How does a small protein grip a surface where greasy side chains lie exposed among acidic and polar ones? The target, an outer membrane adhesin-like protein from Enterobacteriaceae, poses this problem across a patch of strands and loops. All structures and outcomes here are model predictions, not experimental results.

The target sequence: MGDKQGPVGPGDTTDDQSPTLSGEAEPGSVVDIYDNDEKIGSVIVDDEGKWSYTPDTPLAKGDHEITTTVTDPSGNTSEPSPGISFTVDPDPNQGDRG

The starting design, an 83-residue minibinder: SAIDALKAAGYTPQPIKFKGLDLVMAGDNLFAIHNDKLYYADPETKKVKEVKPGEYSKLKKKRTPKQYIERIKLFKKHLKKLQ

Mutations always belong to the binder, and target residues are marked as such. Each candidate is built on and compared with the working design, the best so far.

Should Gln14Trp, Ile16Phe, Lys19His and Arg63Tyr go into affinity maturation? On the first strand, Gln14 grazes target Ser52 and Ile16 rests on target Ile44 and Asp46. In loops, Lys19 and Arg63 make backbone hydrogen bonds to target Asp47 and Lys39. No; predicted binding falls sharply. No reliable pose emerges, perhaps because the new rings crowd the strand.

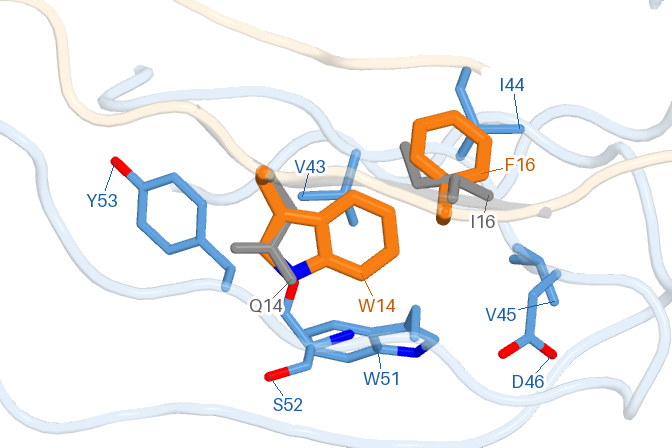
Gln14Trp and Ile16Phe, overlaid on the earlier pose near target Ile44, Asp46 and Ser52, with old side chains gray, new ones orange and the target blue. Dashes in these pictures mark polar contacts in a single prediction; the text goes by what most predictions agree on, which may be fewer bonds.

Do Phe18Leu and Leu30Val hurt predicted binding? Phe18 lies against target Pro27, Gly28 and Asp47, while Leu30, on the third strand, brushes target Ile44. No, it is essentially unchanged, and neither is kept. Leu18 covers the same residues, suggesting that a ring is unnecessary. Val30 settles onto target Ile44, but binder Thr12 loses its backbone bond to target Asp56.

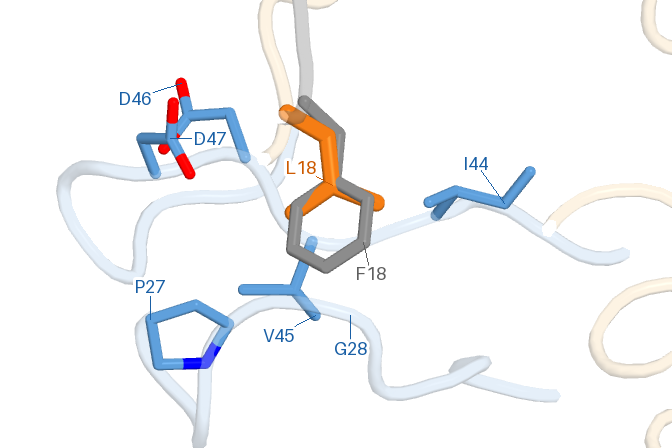
Phe18Leu beside target Pro27, Gly28 and Asp47.

Would Lys17Glu and Met25Ile help or hurt? Lys17 pairs backbone to backbone with target Asp47, and Met25, on the second strand, lies across target Ser42, Val43 and Ile44. They hurt badly in the prediction, leaving no dependable pose. Glutamate may repel the nearby target aspartates, or branched isoleucine may fit poorly where flexible methionine lay.

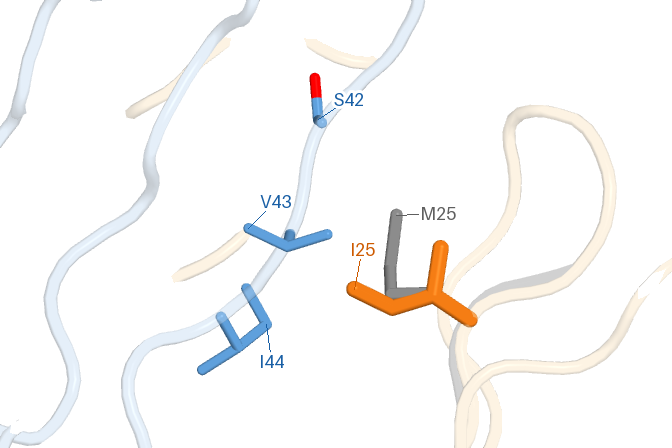
Met25Ile, overlaid on the earlier pose near target Ser42, Val43 and Ile44.

Do Phe18Leu and Arg71Gln strengthen the binder's hold? Phe18 covers target Pro27, Gly28 and Asp47; Arg71, in the third helix, has no lasting target contact. Yes, predicted binding strengthens, and both enter the working design. Leu18 keeps the same partners and Gln71 gains none, so the contacts do not explain the improvement.

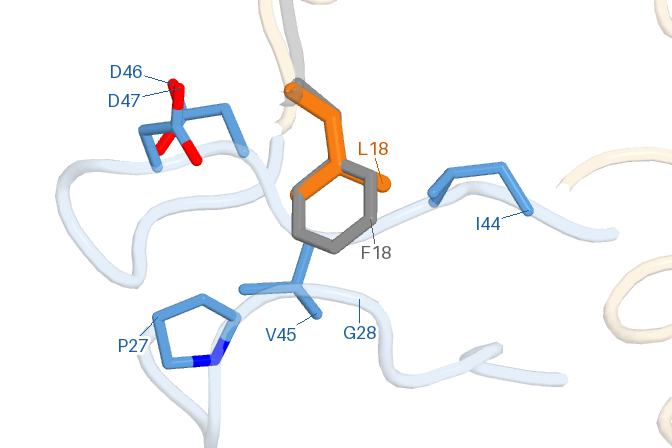
Phe18Leu near target Pro27, Gly28 and Asp47.

True or false: Met25Asp, Gly27Lys, Lys66Val and Ile72Val would favor binding. Met25 and Ile72 press on target Ile44, Gly27 skims target Asp56, and Lys66 meets target Gly75. False; they are predicted to disfavor it. Lys27 remains peripheral, and the other new residues scarcely reach their partners. Shorter side chains, one of them charged, probably leave target Ile44 poorly covered.

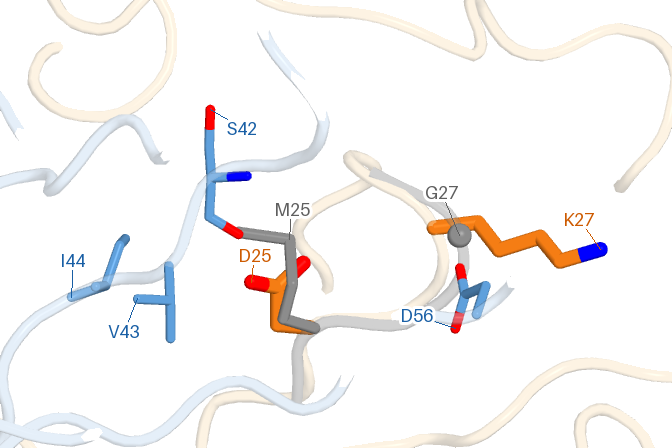
Met25Asp and Gly27Lys near target Ser42, Ile44 and Asp56.

Should Leu18Ile, Asp28Gly, Pro65Ala and Lys66Arg go forward? Leu18 touches target Pro27, Gly28 and Asp47, and Asp28 grazes target Gly41 and Ser42. In the third helix, Pro65 sits on target Val30 and Thr71, and Lys66 on target Gly75. They are optional; predicted binding seems unaffected, and the working design stands. Ile18 retains only target Gly28, Gly28 of the binder skims target Asp56, and Ala65 keeps proline's partners. Arg66 hydrogen-bonds to the target Gly75 backbone, possibly offsetting lost packing.

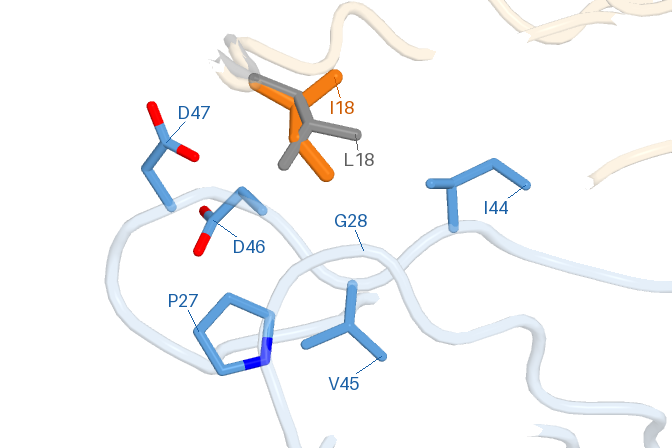
Leu18Ile beside target Pro27, Gly28 and Asp47.

Do Lys17Arg and Ile72Met hurt? Lys17 bonds to the target Asp47 backbone, and Ile72 leans on target Ile44. No, computed binding hardly moves, and neither is adopted. Both contacts survive, as suits swaps that conserve charge and greasiness, although binder Tyr68 slips off target Ile44.

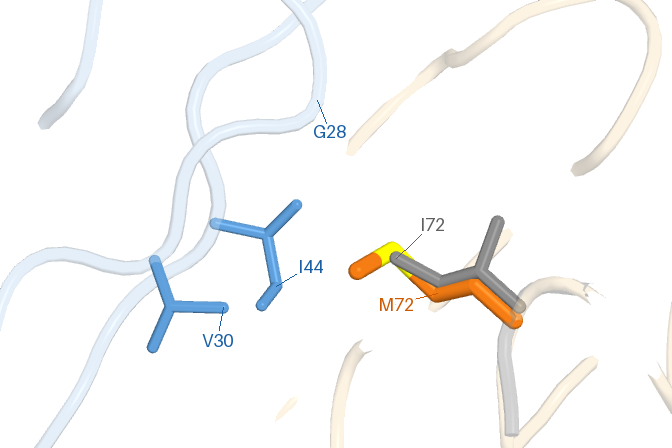
Ile72Met near target Val30 and Ile44.

Would Gln14Ile and Pro53Ala help or hurt? Gln14 lightly touches target Val43 and Ser52, while Pro53, in the second helix, makes no steady contact. Neither, really, by prediction, so the working design stays. Ile14 only brushes target Ser52 and Ala53 finds no partner; there is apparently little here to lose.

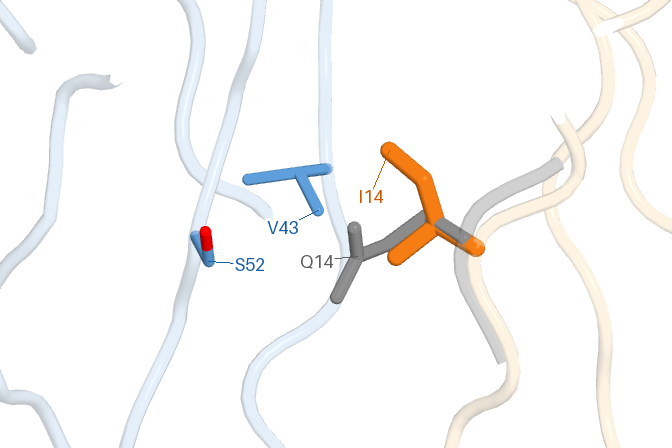
Gln14Ile beside target Val43 and Ser52.

Do Gln14Asn, Lys19Gly, Gly20Glu and Leu30Gln strengthen the hold? Lys19 makes its backbone bond to target Asp47, while Gln14, Gly20 and Leu30 graze target Ser52, Asp47 and Ile44, respectively. No, predicted binding gets much weaker, with no credible pose. An acid beside target Asp47 and a polar group beside target Ile44 are both plausible causes.

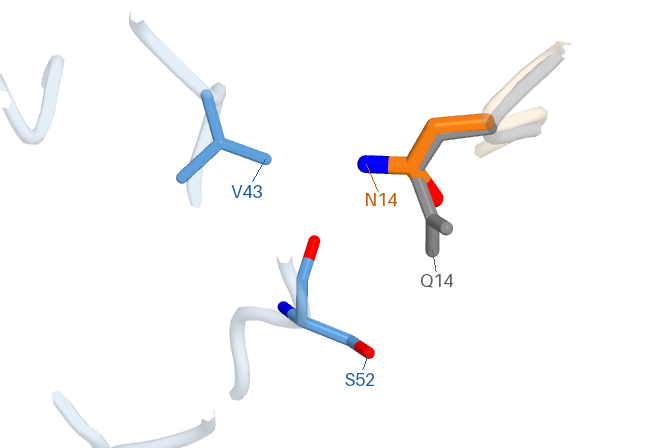
Gln14Asn, overlaid on the earlier pose near target Val43 and Ser52.

True or false: Met25Phe and Pro65Val would favor binding. Met25 contacts target Ile44, and Pro65 target Val30 and Thr71. False; modelled binding suffers greatly. Val65 keeps proline's partners, but Phe25 lands on target Ser42 instead. Binder Tyr68 leaves target Ile44 and Arg63 loses its bond to target Lys39, suggesting that the rigid ring or branched valine disturbs the seating.

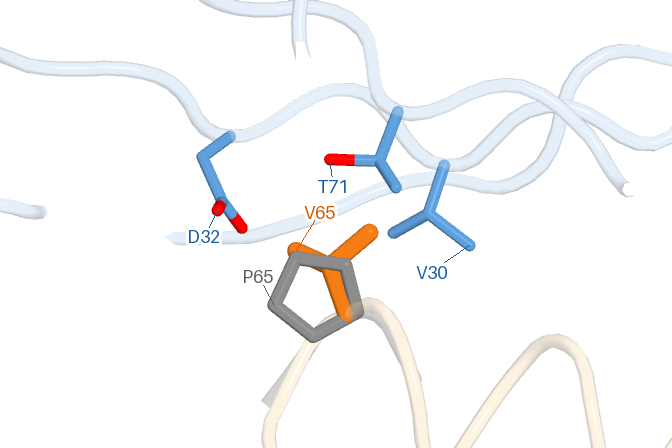
Pro65Val beside target Val30, Asp32 and Thr71.

Should Lys58Pro, Pro65Lys, Tyr68Ile and Ile69Lys go into affinity maturation? Lys58 has no steady partner. Pro65, Tyr68 and Ile69 surround target Val30, with Tyr68 also reaching target Ser42 and Ile44, and Ile69 target Pro73. No; they seem to undermine predicted binding severely. Lys65 gains a salt bridge to target Asp32 and a hydrogen bond to target Thr71, and Lys69 bonds to the target Pro73 backbone. Yet Lys69 leaves target Val30 and Ile68 leaves target Ser42. Exposed polar bonds probably cannot repay lost packing, and Pro58 may strain its helix.

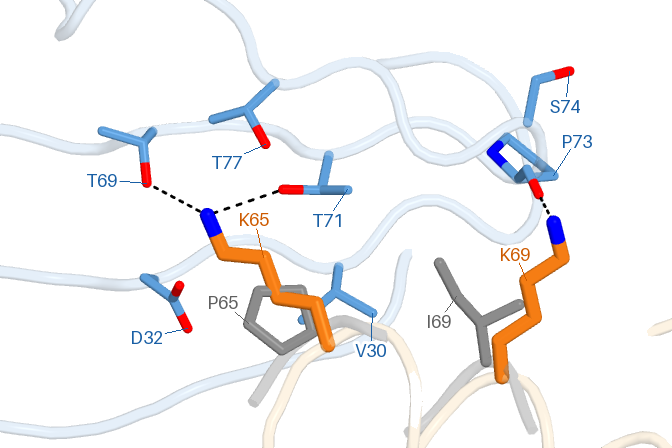
Pro65Lys and Ile69Lys near target Val30, Asp32, Thr71 and Pro73.

Do Leu18Tyr, Lys19Gly, Arg63Glu and Lys66Glu hurt? Leu18 covers target Pro27, Gly28 and Asp47, Lys19 and Arg63 make their backbone bonds, and Lys66 touches target Gly75. No, expected binding is about the same, and none is retained. Tyr18 trades target Asp47 for Asp46, Glu66 drifts from target Gly75, and Tyr68 leaves target Ile44. Gly19 and Glu63 keep their bonds, presumably because these use the main chain.

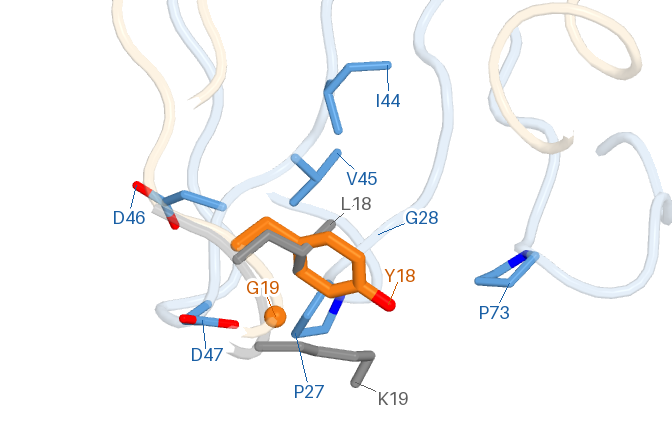
Leu18Tyr and Lys19Gly near target Pro27, Gly28, Asp46 and Asp47.

Would Ile33Leu, Arg63Tyr, Ile69Leu and Lys77Glu help or hurt? Ile33 and Lys77 lack steady contacts, Arg63 bonds through its backbone to target Lys39, and Ile69 rests on target Val30 and Pro73. They help predicted binding, and all join the working design. Tyr63 and Leu69 preserve those contacts. Binder Gln14 now hydrogen-bonds to the side chain and backbone of target Ser52, while Met25 eases off target Ile44. A subtle reseating may be responsible, but no single mutation can be credited.

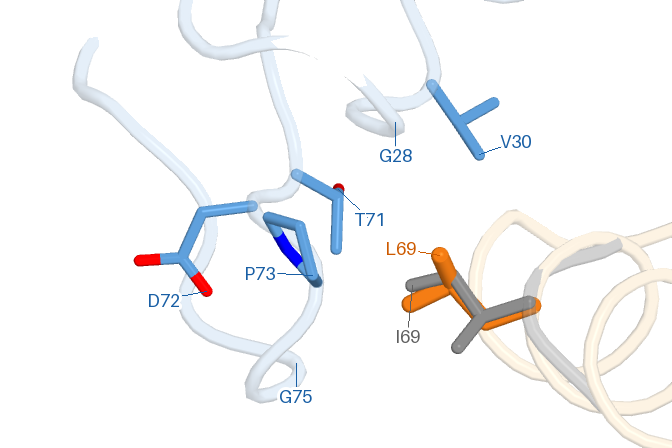
Ile69Leu beside target Val30 and Pro73.

Do Ile16Val and Leu69Ala strengthen the hold? Ile16 lies on target Ile44 and Asp46, and Leu69 on target Val30 and Pro73. No, predicted binding weakens. Val16 keeps its partners, but Ala69 seems too short to reach the target. Gln14 also loses its bonds to target Ser52, though Met25 regains target Ile44.

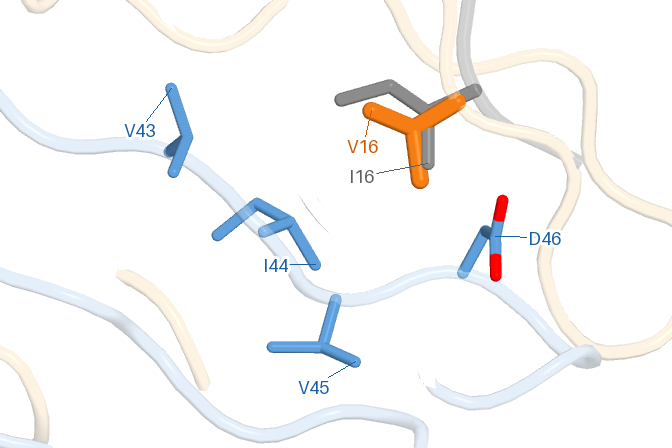
Ile16Val beside target Ile44 and Asp46.

True or false: Ile16Val, Tyr68Asp, Leu69Trp and Ile72Leu would favor binding. Ile16, Tyr68 and Ile72 all meet target Ile44; Tyr68 and Leu69 share target Val30. False; the prediction strongly disfavors them. Val16 and Leu72 hold their contacts, and Trp69 spreads over target Val30 and Thr71 through Pro73, bonding to the target Gly28 backbone. Asp68, however, scarcely touches target Val30, and Tyr63 loses its bond to target Lys39. Replacing a broad ring with a short acid probably costs more than added contacts return.

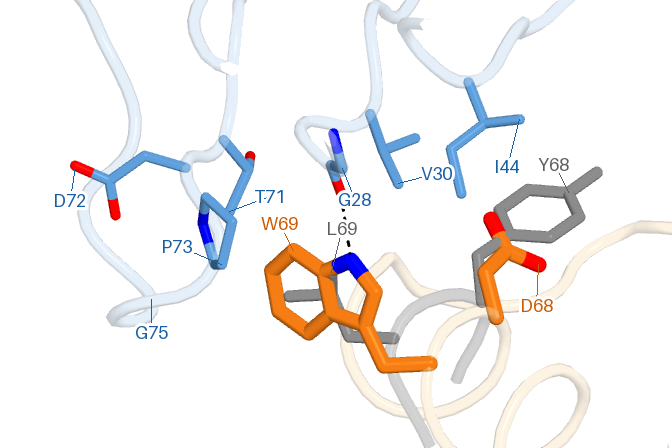
Leu69Trp and Tyr68Asp near target Gly28, Val30, Ile44 and Pro73.

Should Asp28Ala, Leu30Val, Lys61Gln and His78Leu go forward? Asp28 skims target Gly41 and Ser42, Leu30 now rests on target Ile44, and Lys61 and His78 have no steady partners. Yes; they seem to boost predicted binding and enter the working design. Only Val30 among them holds a contact, still with target Ile44. Binder Leu23 and Met25 close onto that residue as Tyr68 withdraws, and Met25 also reaches target Val43. The smaller valine may make room for its neighbors, although Leu30Val brought no gain in its earlier pairing.

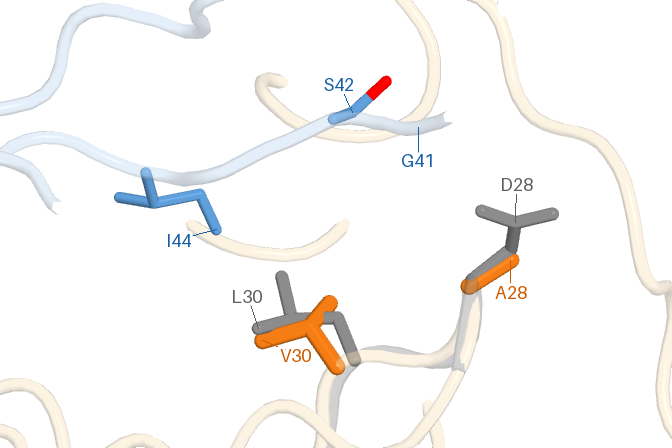
Leu30Val and Asp28Ala near target Gly41, Ser42 and Ile44.

Do the reversions Val30Leu and Leu69Ile hurt? Binder Val30 touches target Ile44, and Leu69 spans target Val30 and Pro73. Yes, they hurt predicted binding. Leu30 keeps its contact, but Ile69 holds only target Pro73. Tyr68 returns to target Ile44 as Leu23 leaves it, Met25 leaves target Val43, and Gln14 loses its bond to the target Ser52 side chain. Shape evidently matters even among similar greasy residues.

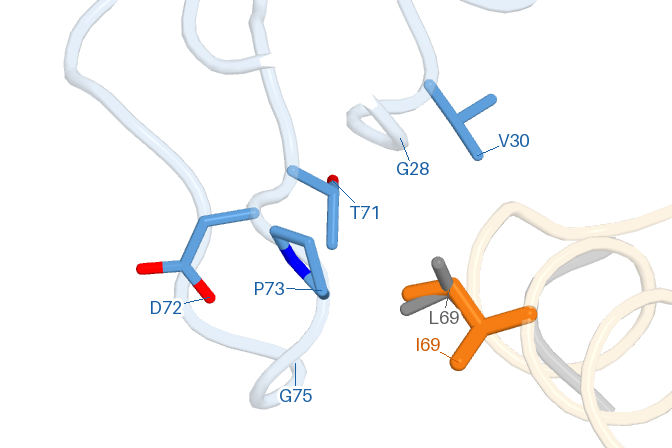
Leu69Ile beside target Val30 and Pro73.

Would Ala5Glu, Leu18Tyr, Pro65Lys and Leu69Lys help or hurt? Ala5, in the first helix, makes no steady contact. Leu18 covers target Pro27 and Gly28, while Pro65 and Leu69 flank target Val30. They hurt greatly by prediction, and no trustworthy pose forms. Since Tyr18 was tolerated before, suspicion falls on the lysines, which again bring charge to a nonpolar patch.

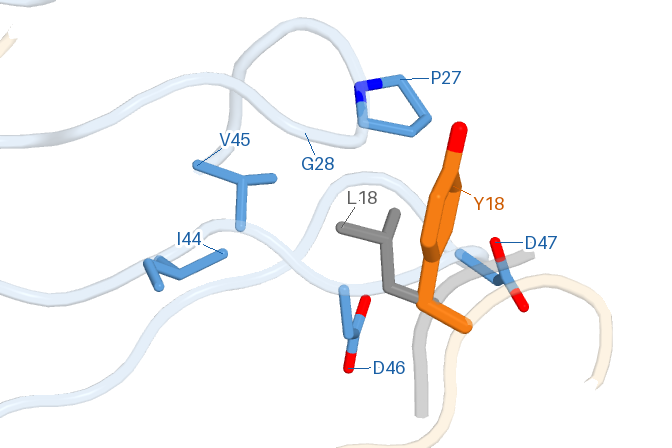
Leu18Tyr, overlaid on the earlier pose near target Pro27, Gly28 and Asp47.

The best design overall carries Phe18Leu, Asp28Ala, Leu30Val, Ile33Leu, Lys61Gln, Arg63Tyr, Ile69Leu, Arg71Gln, Lys77Glu and His78Leu. It has a confidently modelled interface and is predicted to bind far better than the start.

Its sequence: SAIDALKAAGYTPQPIKLKGLDLVMAGANVFALHNDKLYYADPETKKVKEVKPGEYSKLKQKYTPKQYLEQIKLFKELLKKLQ

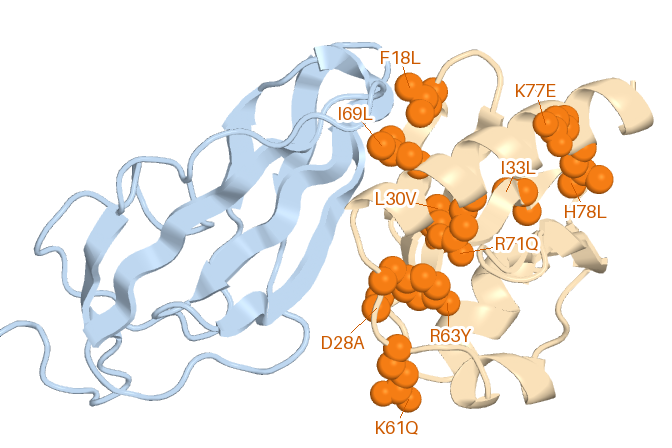
The final complex, with the target pale blue, the binder pale orange and side chains that differ from the start as orange spheres.

What does this target want? The predictions favor well-fitted nonpolar cover over two patches. Binder Ile16, Leu23, Met25, Val30 and Ile72 enclose target Ile44, while compact Pro65, aromatic Tyr68 and Leu69 surround target Val30, with Leu69 extending to target Pro73. Around these, Leu18 covers target Pro27 and Gly28, and Gln14 hydrogen-bonds to target Ser52. Backbone bonds tie binder positions 17 and 19 to target Asp47, and 63 to target Lys39, and they tolerate some side-chain variety.

With the caution that mutations always came in groups, the predictions argue against replacing Met25, putting charges at binder positions 65, 68 or 69, trimming 69 or 72, and placing acids near target Asp47. Extra polar bonds do not appear to rescue a design that gives up its nonpolar packing.